# An antibody Fv at the strands of YqfC

The starting design is an antibody Fv modelled against the strands of sporulation protein YqfC from Laceyella, possibly one domain of it. All structures and binding outcomes here are computational estimates, and none has been measured.

Target: MRKWASDFFDLPADVTQELPRVEMLGSSQCLVENIRDVERFEPQQLTLKLTQGRLSIRGQSLNIKTITPGMILIEGQIHSLSYEE

Starting design: VH: DVQLQESGPSLVKPSQTLSLTCSVTGDLRSVDRLSWIRKFPGNRLEYMGYVTRDGDTYYNPSLKSRISITRDTSKNQYYLDLNSVTTEDTATYYCANDNLSYWGQGTLVTVSA VL: DIVLTQSPATLSVTPGNSVSLSCRASQSIGNHLHWYQQKSHESPRLLIKAASYRVSGIPSRFSGSGSGTDFTLSINSVETEDFGMYFCQQNASLPWTFGGGTKLEIK

Here is the predicted structure of the unmutated complex.
């Protein structure tokens, strides 16, 4: 499933495996794959370092529910996601 | 990686203004917010406040209106001003990035007559 | 302000033994608790963020646990370079606050 984009769009696997994949369960949970680091972690904002650039997740009562190598599950009230360089 | 370095006078007289500079080099994108922290004799750390890239500030209420944190957009420098100092402001002053993961080496400021 | 109480104030240990350092928050802070090491004449060094996430480059003998109000930093098989001060820090609510520290010293 995590590689379906590369198979569907005929992209090289290493390109799509390096791209962040964001999966939302409504506005209450967010699973992000292919992250490099957590650069900012506060109740109102997480900033995730990506292979290129950053993903900023803003909201309220944000918390890390699970973190494993290259993957993070965030919970709380999620208001916005933005890519930053 | 980012590097931060504090500079300024090491001795300030009571009632004067303590003025420090934080110089930032390297990956400036990891400094969306620049914080000042001080460590008193006896190892007590106090978060003083921050200024963001956009100029927004936060000041610890314990410092009331004595503190000002500013930046110079053209020089990658950040400034701390603390007015009306007393000997109780003697501390080592640090600047740090967004989530306090990168710190300067610190500068000791002694307030003495 | 959220008060972080660290215990013990001083911990004497023989290298090779394991230790645990405690940090207790005056109210729940979720997992917004971070651990720093500070050696003499150095700036603080971030070891653990978000209660349990070890920062890249930090030795695996360091680990963090806890959530809410009670947090622990564990050091398995303490090495001579580990001696120094350890601080917890919360960023759940402004002003952010630090614990009073635990001094880890050679027995």
């Amino acid at each position: 499933m995590r590689k379906w984009a590369s198979d569907f769009f005929d992209l090289p696997a290493d390109v799509t495996q390096e791209l962040p994949r964001v999966e939302m369960l409504g506005s209450s949970q967010c699973l992000v794959e292919n992250i490099r680091d957590v650069e900012r972690f506060e109740p109102q904002q997480l900033t995730l370092k990506l292979t290129q650039g950053r993903l900023s997740i803003r909201g309220q009562s944000l918390n890390i529910k699970t973190i494993t190598p290259g993957m993070i599950l965030i919970e709380g009230q999620i208001h916005s996601l933005s890519y930053e360089e | 990686d980012v590097q931060l370095q504090e500079s300024g006078p090491s001795l300030v007289k009571p009632s004067q203004t303590l003025s420090l500079t934080c110089s930032v080099t390297g990956d400036l994108r990891s400094v969306d917010r620049l914080s000042w922290i001080r460590k008193f004799p006896g190892n007590r750390l106090e978060y003083m406040g921050y200024v963001t890239r956009d100029g927004d500030t936060y000041y610890n209420p314990s410092l009331k209106s004595r503190i000002s944190i500013t930046r110079d957009t053209s020089k990658n420098q950040y400034y701390l001003d603390l007015n009306s100092v007393t000997t109780e402001d003697t501390a080592t002053y640090y600047c740090a990035n967004d989530n306090l993961s990168y710190w300067g080496q610190g500068t000791l400021v002694t307030v003495s007559a | 302000d959220i008060v972080l109480t660290q215990s013990p104030a001083t911990l004497s240990v023989t290298p090779g033994n394991s230790v645990s350092l405690s940090c207790r928050a005056s109210q729940s802070i979720g997992n917004h608790l971070h651990w720093y090491q500070q050696k003499s004449h150095e700036s603080p060094r971030l070891l653990i963020k978000a209660a349990s996430y070890r920062v890249s480059g930090i030795p695996s003998r360091f680990s963090g646990s806890g959530s809410g109000t009670d947090f622990t930093l564990s050091i398995n098989s303490v090495e001579t370079e580990d001696f120094g001060m350890y601080f917890c820090q919360q960023n759940a609510s402004l002003p952010w606050t630090f614990g009073g520290g635990t001094k880890l010293e050679i027995k």

Numbering is sequential along each chain. Binder residues are marked heavy or light, and unmarked residues belong to the target.

The light chain's loops gather around target Phe41 and reach Val38, Pro43 and Ile67. The heavy chain is more polar in its contacts, pairing heavy Asp27 with Arg54 and heavy Arg33 with Glu42. Each round edits the best design so far, the parent sequence, and is judged against it.

## Around Phe41

Heavy Arg29 lies against Glu85 near the like-charged Arg54, heavy Arg33 pairs with Glu42 near Arg40, and light Ala50 touches Phe41. Do heavy R29Y, heavy R33S and light A50V make a tighter or a looser binder?

Prediction: Much looser. The variant cannot be placed reliably on the target. Losing the Glu42 salt bridge may outweigh any relief from repulsion, but the edits cannot be judged separately.

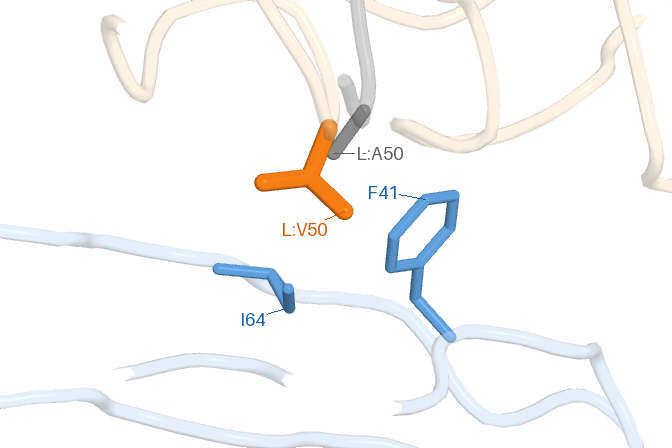
Light A50V beside Phe41 and Ile64, with the old side chain gray, the new one orange and target residues blue. These views use one predicted model apiece and draw its polar contacts as dashes; a bond that most other predictions lack is treated as absent in the text.

Light His32 in CDR-L1 touches Phe41, Glu42 and Pro43 and hydrogen-bonds to the Leu62 backbone, while light Ala50 in CDR-L2 meets Phe41. Is light H32F with light A50T better, worse or a tie?

Prediction: Better, and both edits are kept. Light Phe32 trades the hydrogen bond for packing against Leu62, and light Thr50 reaches Ile64 as well as Phe41. Heavy Asn99, light His34 and light Lys49 also close on Phe41, though some packing elsewhere is lost. Fuller burial of this nonpolar patch is a plausible reason.

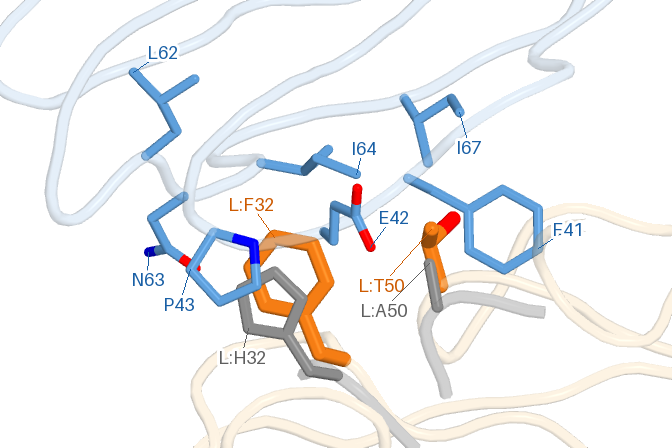
Light H32F and A50T with Phe41, Glu42, Pro43, Leu62 and Ile64.

Light Tyr53 in CDR-L2 rests on Val38 and Ile67. Is light Y53L likely to gain or lose affinity?

Prediction: Likely to gain, so it joins the parent sequence. Leucine keeps both partners, and heavy Asn99 adds a hydrogen bond to Glu42. A compact aliphatic side chain may fit these branched residues better than a polar-tipped ring.

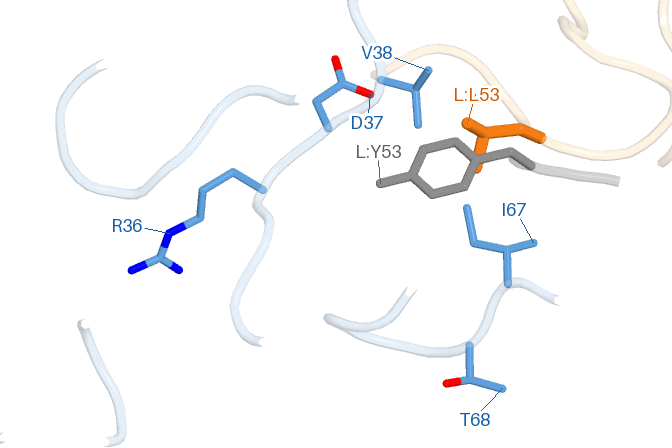
Light Y53L with Asp37, Val38 and Ile67.

## The rim: CDR-L3 and CDR-H2

Light Ala92 only grazes Pro43. Would you expect light A92Y to help the binder engage?

Prediction: No, it should hinder engagement, and it is set aside. The ring does settle on Pro43, and heavy Asn99 gains a hydrogen bond to the Glu39 backbone. However, its bond to Glu42 goes, as does a salt bridge between heavy Asp98 and Arg40. The local gain may be paid for across the interface.

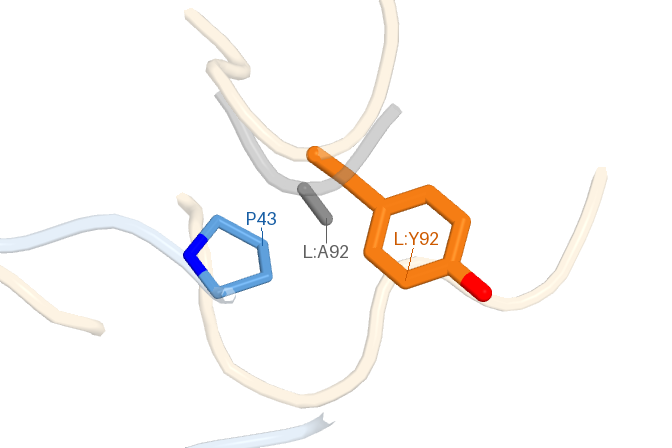
Light A92Y beside Pro43.

Heavy Thr52 in CDR-H2 has no lasting contact with the target. Is the heavy T52S variant tighter or looser than the parent sequence?

Prediction: Looser, so threonine stays. Serine makes no steady contact either. Heavy Asn99 exchanges its hydrogen bonds to Glu42 and the Phe41 backbone for one to the Glu39 backbone, and light Asn31 releases the Ile64 backbone. The contacts do not explain how a missing methyl group does this.

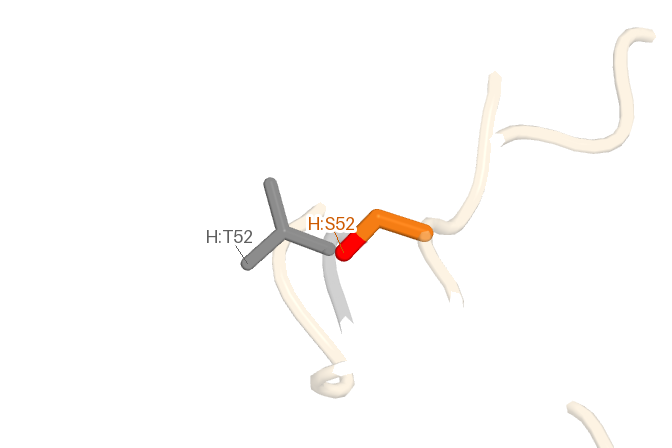
Heavy T52S, with no target residue near enough to draw.

## The patch from Val38 to Ile64

Light Asn31 hydrogen-bonds to Asn63 and the Ile64 backbone, light Thr50 touches Phe41 and Ile64, and light Ala92 skims Pro43. Are light N31A, T50L and A92Y together better, worse or a tie?

Prediction: Better, and all three carry forward. Light Leu50 spans Val38, Phe41 and Ile64, while light Ala31 lies against Ile64 and bonds to Asn63 through its own backbone. Light Tyr92 hardly reaches Pro43, and heavy Asn99 loses its bond to Glu42. A more continuous hydrophobic surface may explain the gain, though no edit is isolated. Since light A92Y fares worse alone, being kept does not show that it helps.

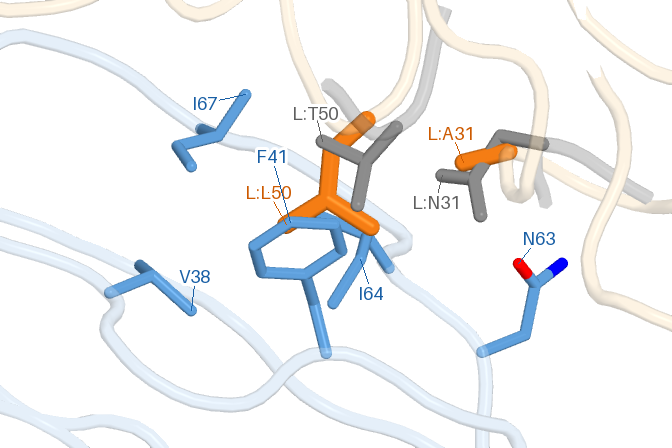
Light T50L and N31A with Val38, Phe41, Asn63 and Ile64.

Light Phe32 now nestles among Phe41, Glu42, Pro43, Leu62 and Asn63. Is the reversal light F32H likely to gain or lose affinity?

Prediction: Likely to lose a great deal, so phenylalanine remains. Histidine recovers the Leu62 backbone bond but retains packing only with Glu42 and Pro43. Light Ala31 slips off Ile64, although light Lys49 gains contact with Val38. This single edit suggests that a nonpolar ring is worth more here than a hydrogen bond.

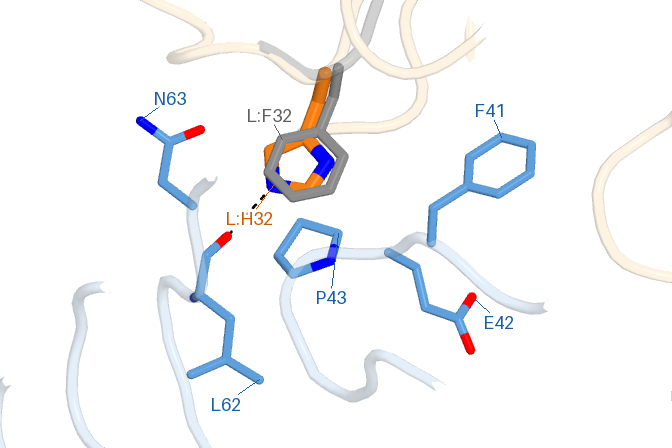
Light F32H among Phe41, Glu42, Pro43, Leu62 and Asn63.

## Arg40, Glu42 and their nonpolar neighbours

Heavy Asp32 in CDR-H1 forms a salt bridge with Arg40, and light Leu50 covers Val38, Phe41 and Ile64. Should heavy D32Y with light L50N help engagement?

Prediction: No, it should hinder it severely, and neither edit is kept. No dependable binding arrangement emerges. One edit removes a charge partner and the other puts an amide against nonpolar side chains, so either could be responsible.

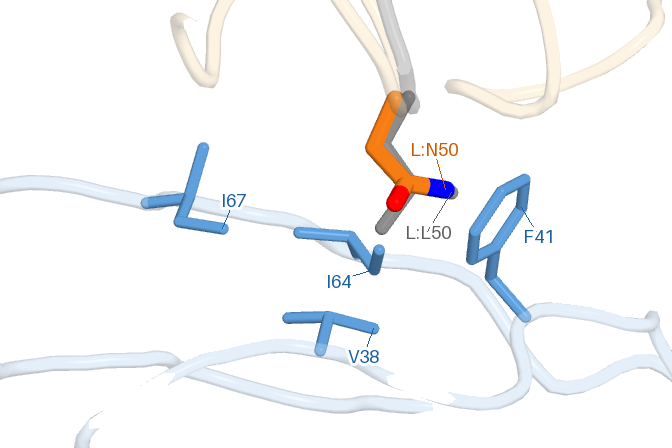
Light L50N with Val38, Phe41, Ile64 and Ile67.

Heavy Arg33 pairs with Glu42, heavy Asn99 in CDR-H3 touches Phe41 and bonds to its backbone, and light Tyr92 brushes Pro43. Do heavy R33L, heavy N99S and light Y92D tighten or loosen binding?

Prediction: They loosen it greatly, and the parent sequence stands. The complex is too uncertain to show new contacts. Leucine cannot form the salt bridge and serine has less reach than asparagine, which may both matter.

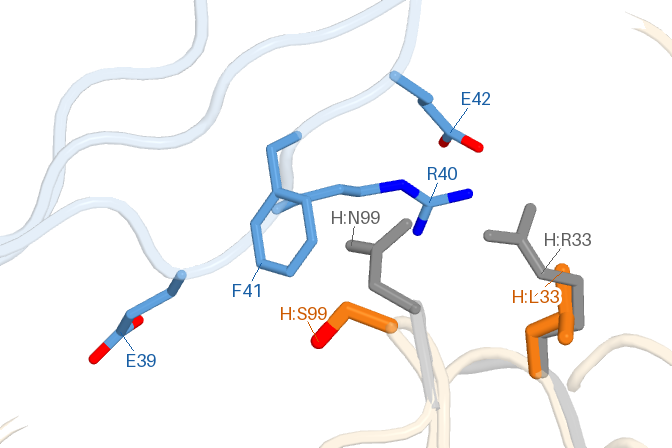
Heavy N99S and R33L, laid onto the parent sequence's pose, with Glu39, Arg40, Phe41 and Glu42.

Light Phe32 fills the site between Phe41, Pro43 and Leu62, while light Leu53 meets Val38 and Ile67. Is swapping them, through light F32L and L53F, better, worse or a tie?

Prediction: Far worse, and the swap is dropped. The Fv finds no convincing placement. Both positions remain hydrophobic, so shape and size probably matter at one or both.

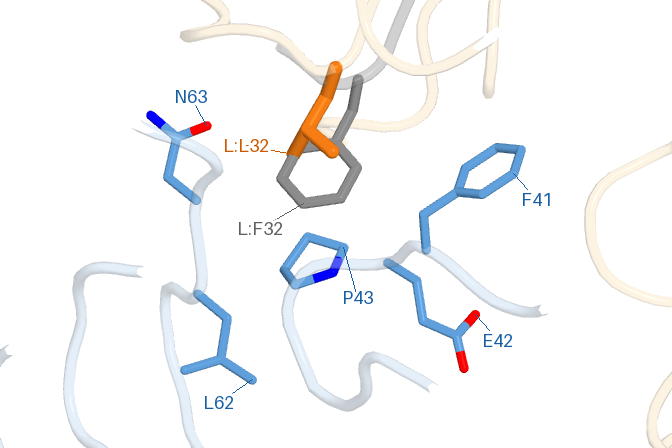
Light F32L with Phe41, Glu42, Pro43, Leu62 and Asn63.

Heavy Ser101, light Ser52 and light Tyr92 make only glancing contact with Phe41, Ile67 and Pro43, respectively. Are heavy S101E, light S52R and light Y92R likely to raise or lower affinity?

Prediction: Likely to lower it sharply, so none is retained. Light Arg52 lies on Ile67 and light Arg92 on Pro43, but heavy Glu101 finds no stable partner. The Fv shifts, and heavy Asp98 parts from Arg40. Long charged side chains at the rim may push the binder out of position.

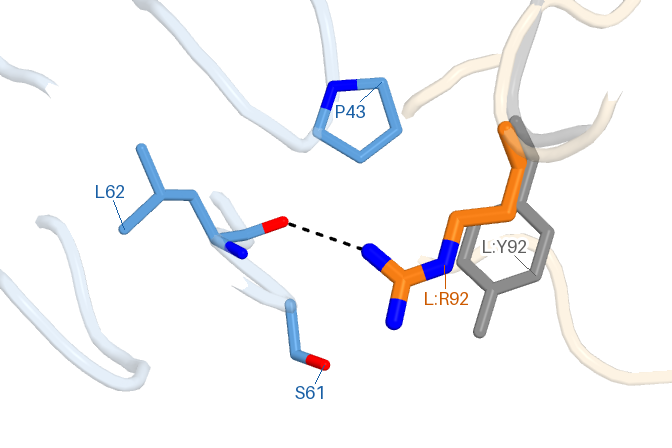
Light Y92R near Pro43, Ser61 and Leu62.

Heavy Asp32 pairs with Arg40, and heavy Arg33 with Glu42. Would you expect heavy D32N and R33K to help?

Prediction: No, they should hinder engagement, and both are discarded. Heavy Lys33 preserves the Glu42 bridge and still sits near Arg40. Heavy Asn32 has no steady contact, and heavy Asp98 also loses Arg40. Leaving that arginine without its acidic partners seems the likelier cost, though this round does not isolate it.

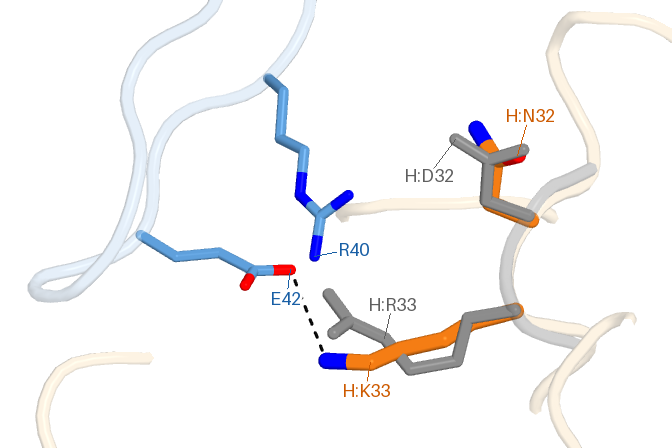
Heavy R33K and D32N with Arg40 and Glu42.

## Along the strand from Asp37 to Glu42

Light Lys49, a framework residue, forms a salt bridge with Asp37, bonds to the Val38 backbone and touches Phe41. Is the light K49Y variant tighter or looser?

Prediction: Looser, so lysine stays. Tyrosine hydrogen-bonds to Asp37 and lies against Val38 and Phe41, but the salt bridge and backbone bond disappear, and light Ala31 leaves Ile64. Added packing apparently cannot replace a well-placed positive charge.

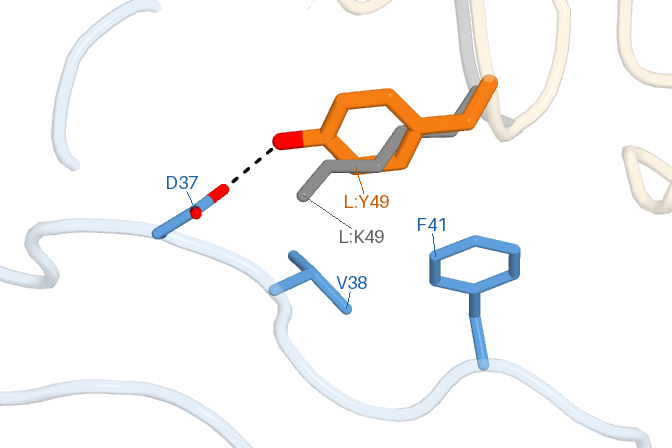
Light K49Y with Asp37, Val38 and Phe41.

Heavy Arg33 and heavy Asp98 offer opposite charges to Glu42 and Arg40. Is heavy R33V with heavy D98S better, worse or a tie?

Prediction: Far worse, leaving the parent sequence unchanged. No trustworthy complex is obtained. Neither short, neutral replacement can form a salt bridge, so lost charge pairing is the probable cause.

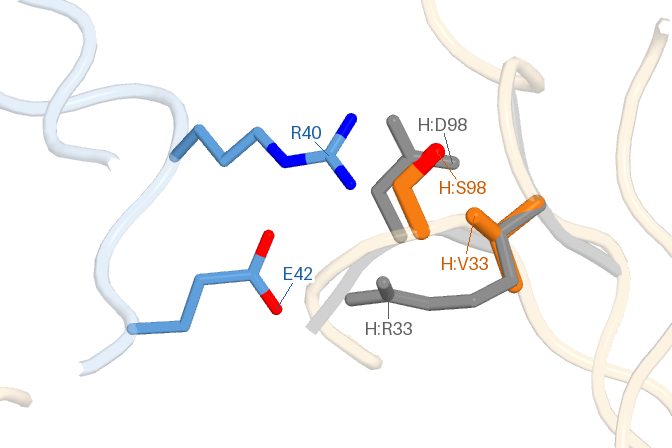
Heavy R33V and D98S, laid onto the parent sequence's pose, with Arg40 and Glu42.

Heavy Asn99 holds Phe41 through packing and a backbone hydrogen bond, and light Phe32 touches the same residue and its neighbours. Is heavy N99G with light F32H likely to gain or lose affinity?

Prediction: Likely to lose heavily, and the pair is rejected. Heavy Gly99 scarcely meets Glu39 and Phe41. Light His32 bonds to the Phe41 and Leu62 backbones but packs only against Glu42 and Pro43, and light Ala31 loses Ile64. Light F32H is already very costly alone, so the glycine's share is unclear.

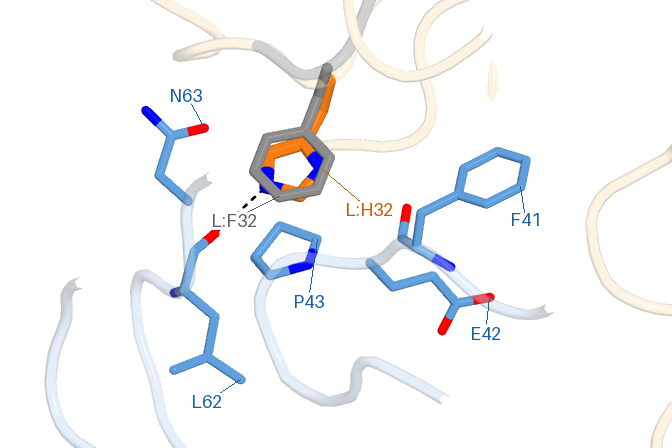
Light F32H beside Phe41, Glu42, Pro43, Leu62 and Asn63.

## The whole interface

The best design carries light N31A, H32F, A50L, Y53L and A92Y. It is predicted to bind far better than the start, with moderate confidence in the modelled interface.

Final design: VH: DVQLQESGPSLVKPSQTLSLTCSVTGDLRSVDRLSWIRKFPGNRLEYMGYVTRDGDTYYNPSLKSRISITRDTSKNQYYLDLNSVTTEDTATYYCANDNLSYWGQGTLVTVSA VL: DIVLTQSPATLSVTPGNSVSLSCRASQSIGAFLHWYQQKSHESPRLLIKLASLRVSGIPSRFSGSGSGTDFTLSINSVETEDFGMYFCQQNYSLPWTFGGGTKLEIK

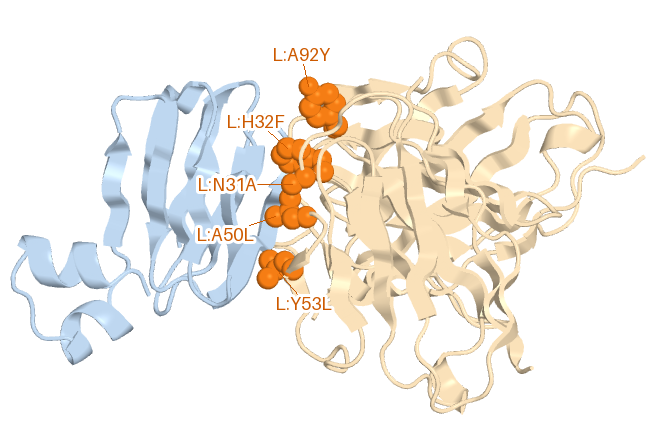
The final complex, with the target pale blue, the binder pale orange and side chains changed from the start as orange spheres.

What does YqfC want from a binder? The predictions favor nonpolar cover over Phe41, Val38, Ile64 and Ile67. Phenylalanine at light 32 and leucine at light 53 have support from single edits, while leucine at light 50 and alanine at light 31 are supported as part of a group.

Around that patch, they favor matched charges: light Lys49 for Asp37, heavy Asp32 and heavy Asp98 for Arg40, and heavy Arg33 for Glu42. Heavy Asn99 and light Asn91 supply hydrogen bonds to the Phe41 backbone.

They disfavor neutralizing those charges, putting histidine at light 32, exchanging the aromatic and aliphatic shapes at light 32 and 53, and adding rim contacts at the expense of a salt bridge to Arg40.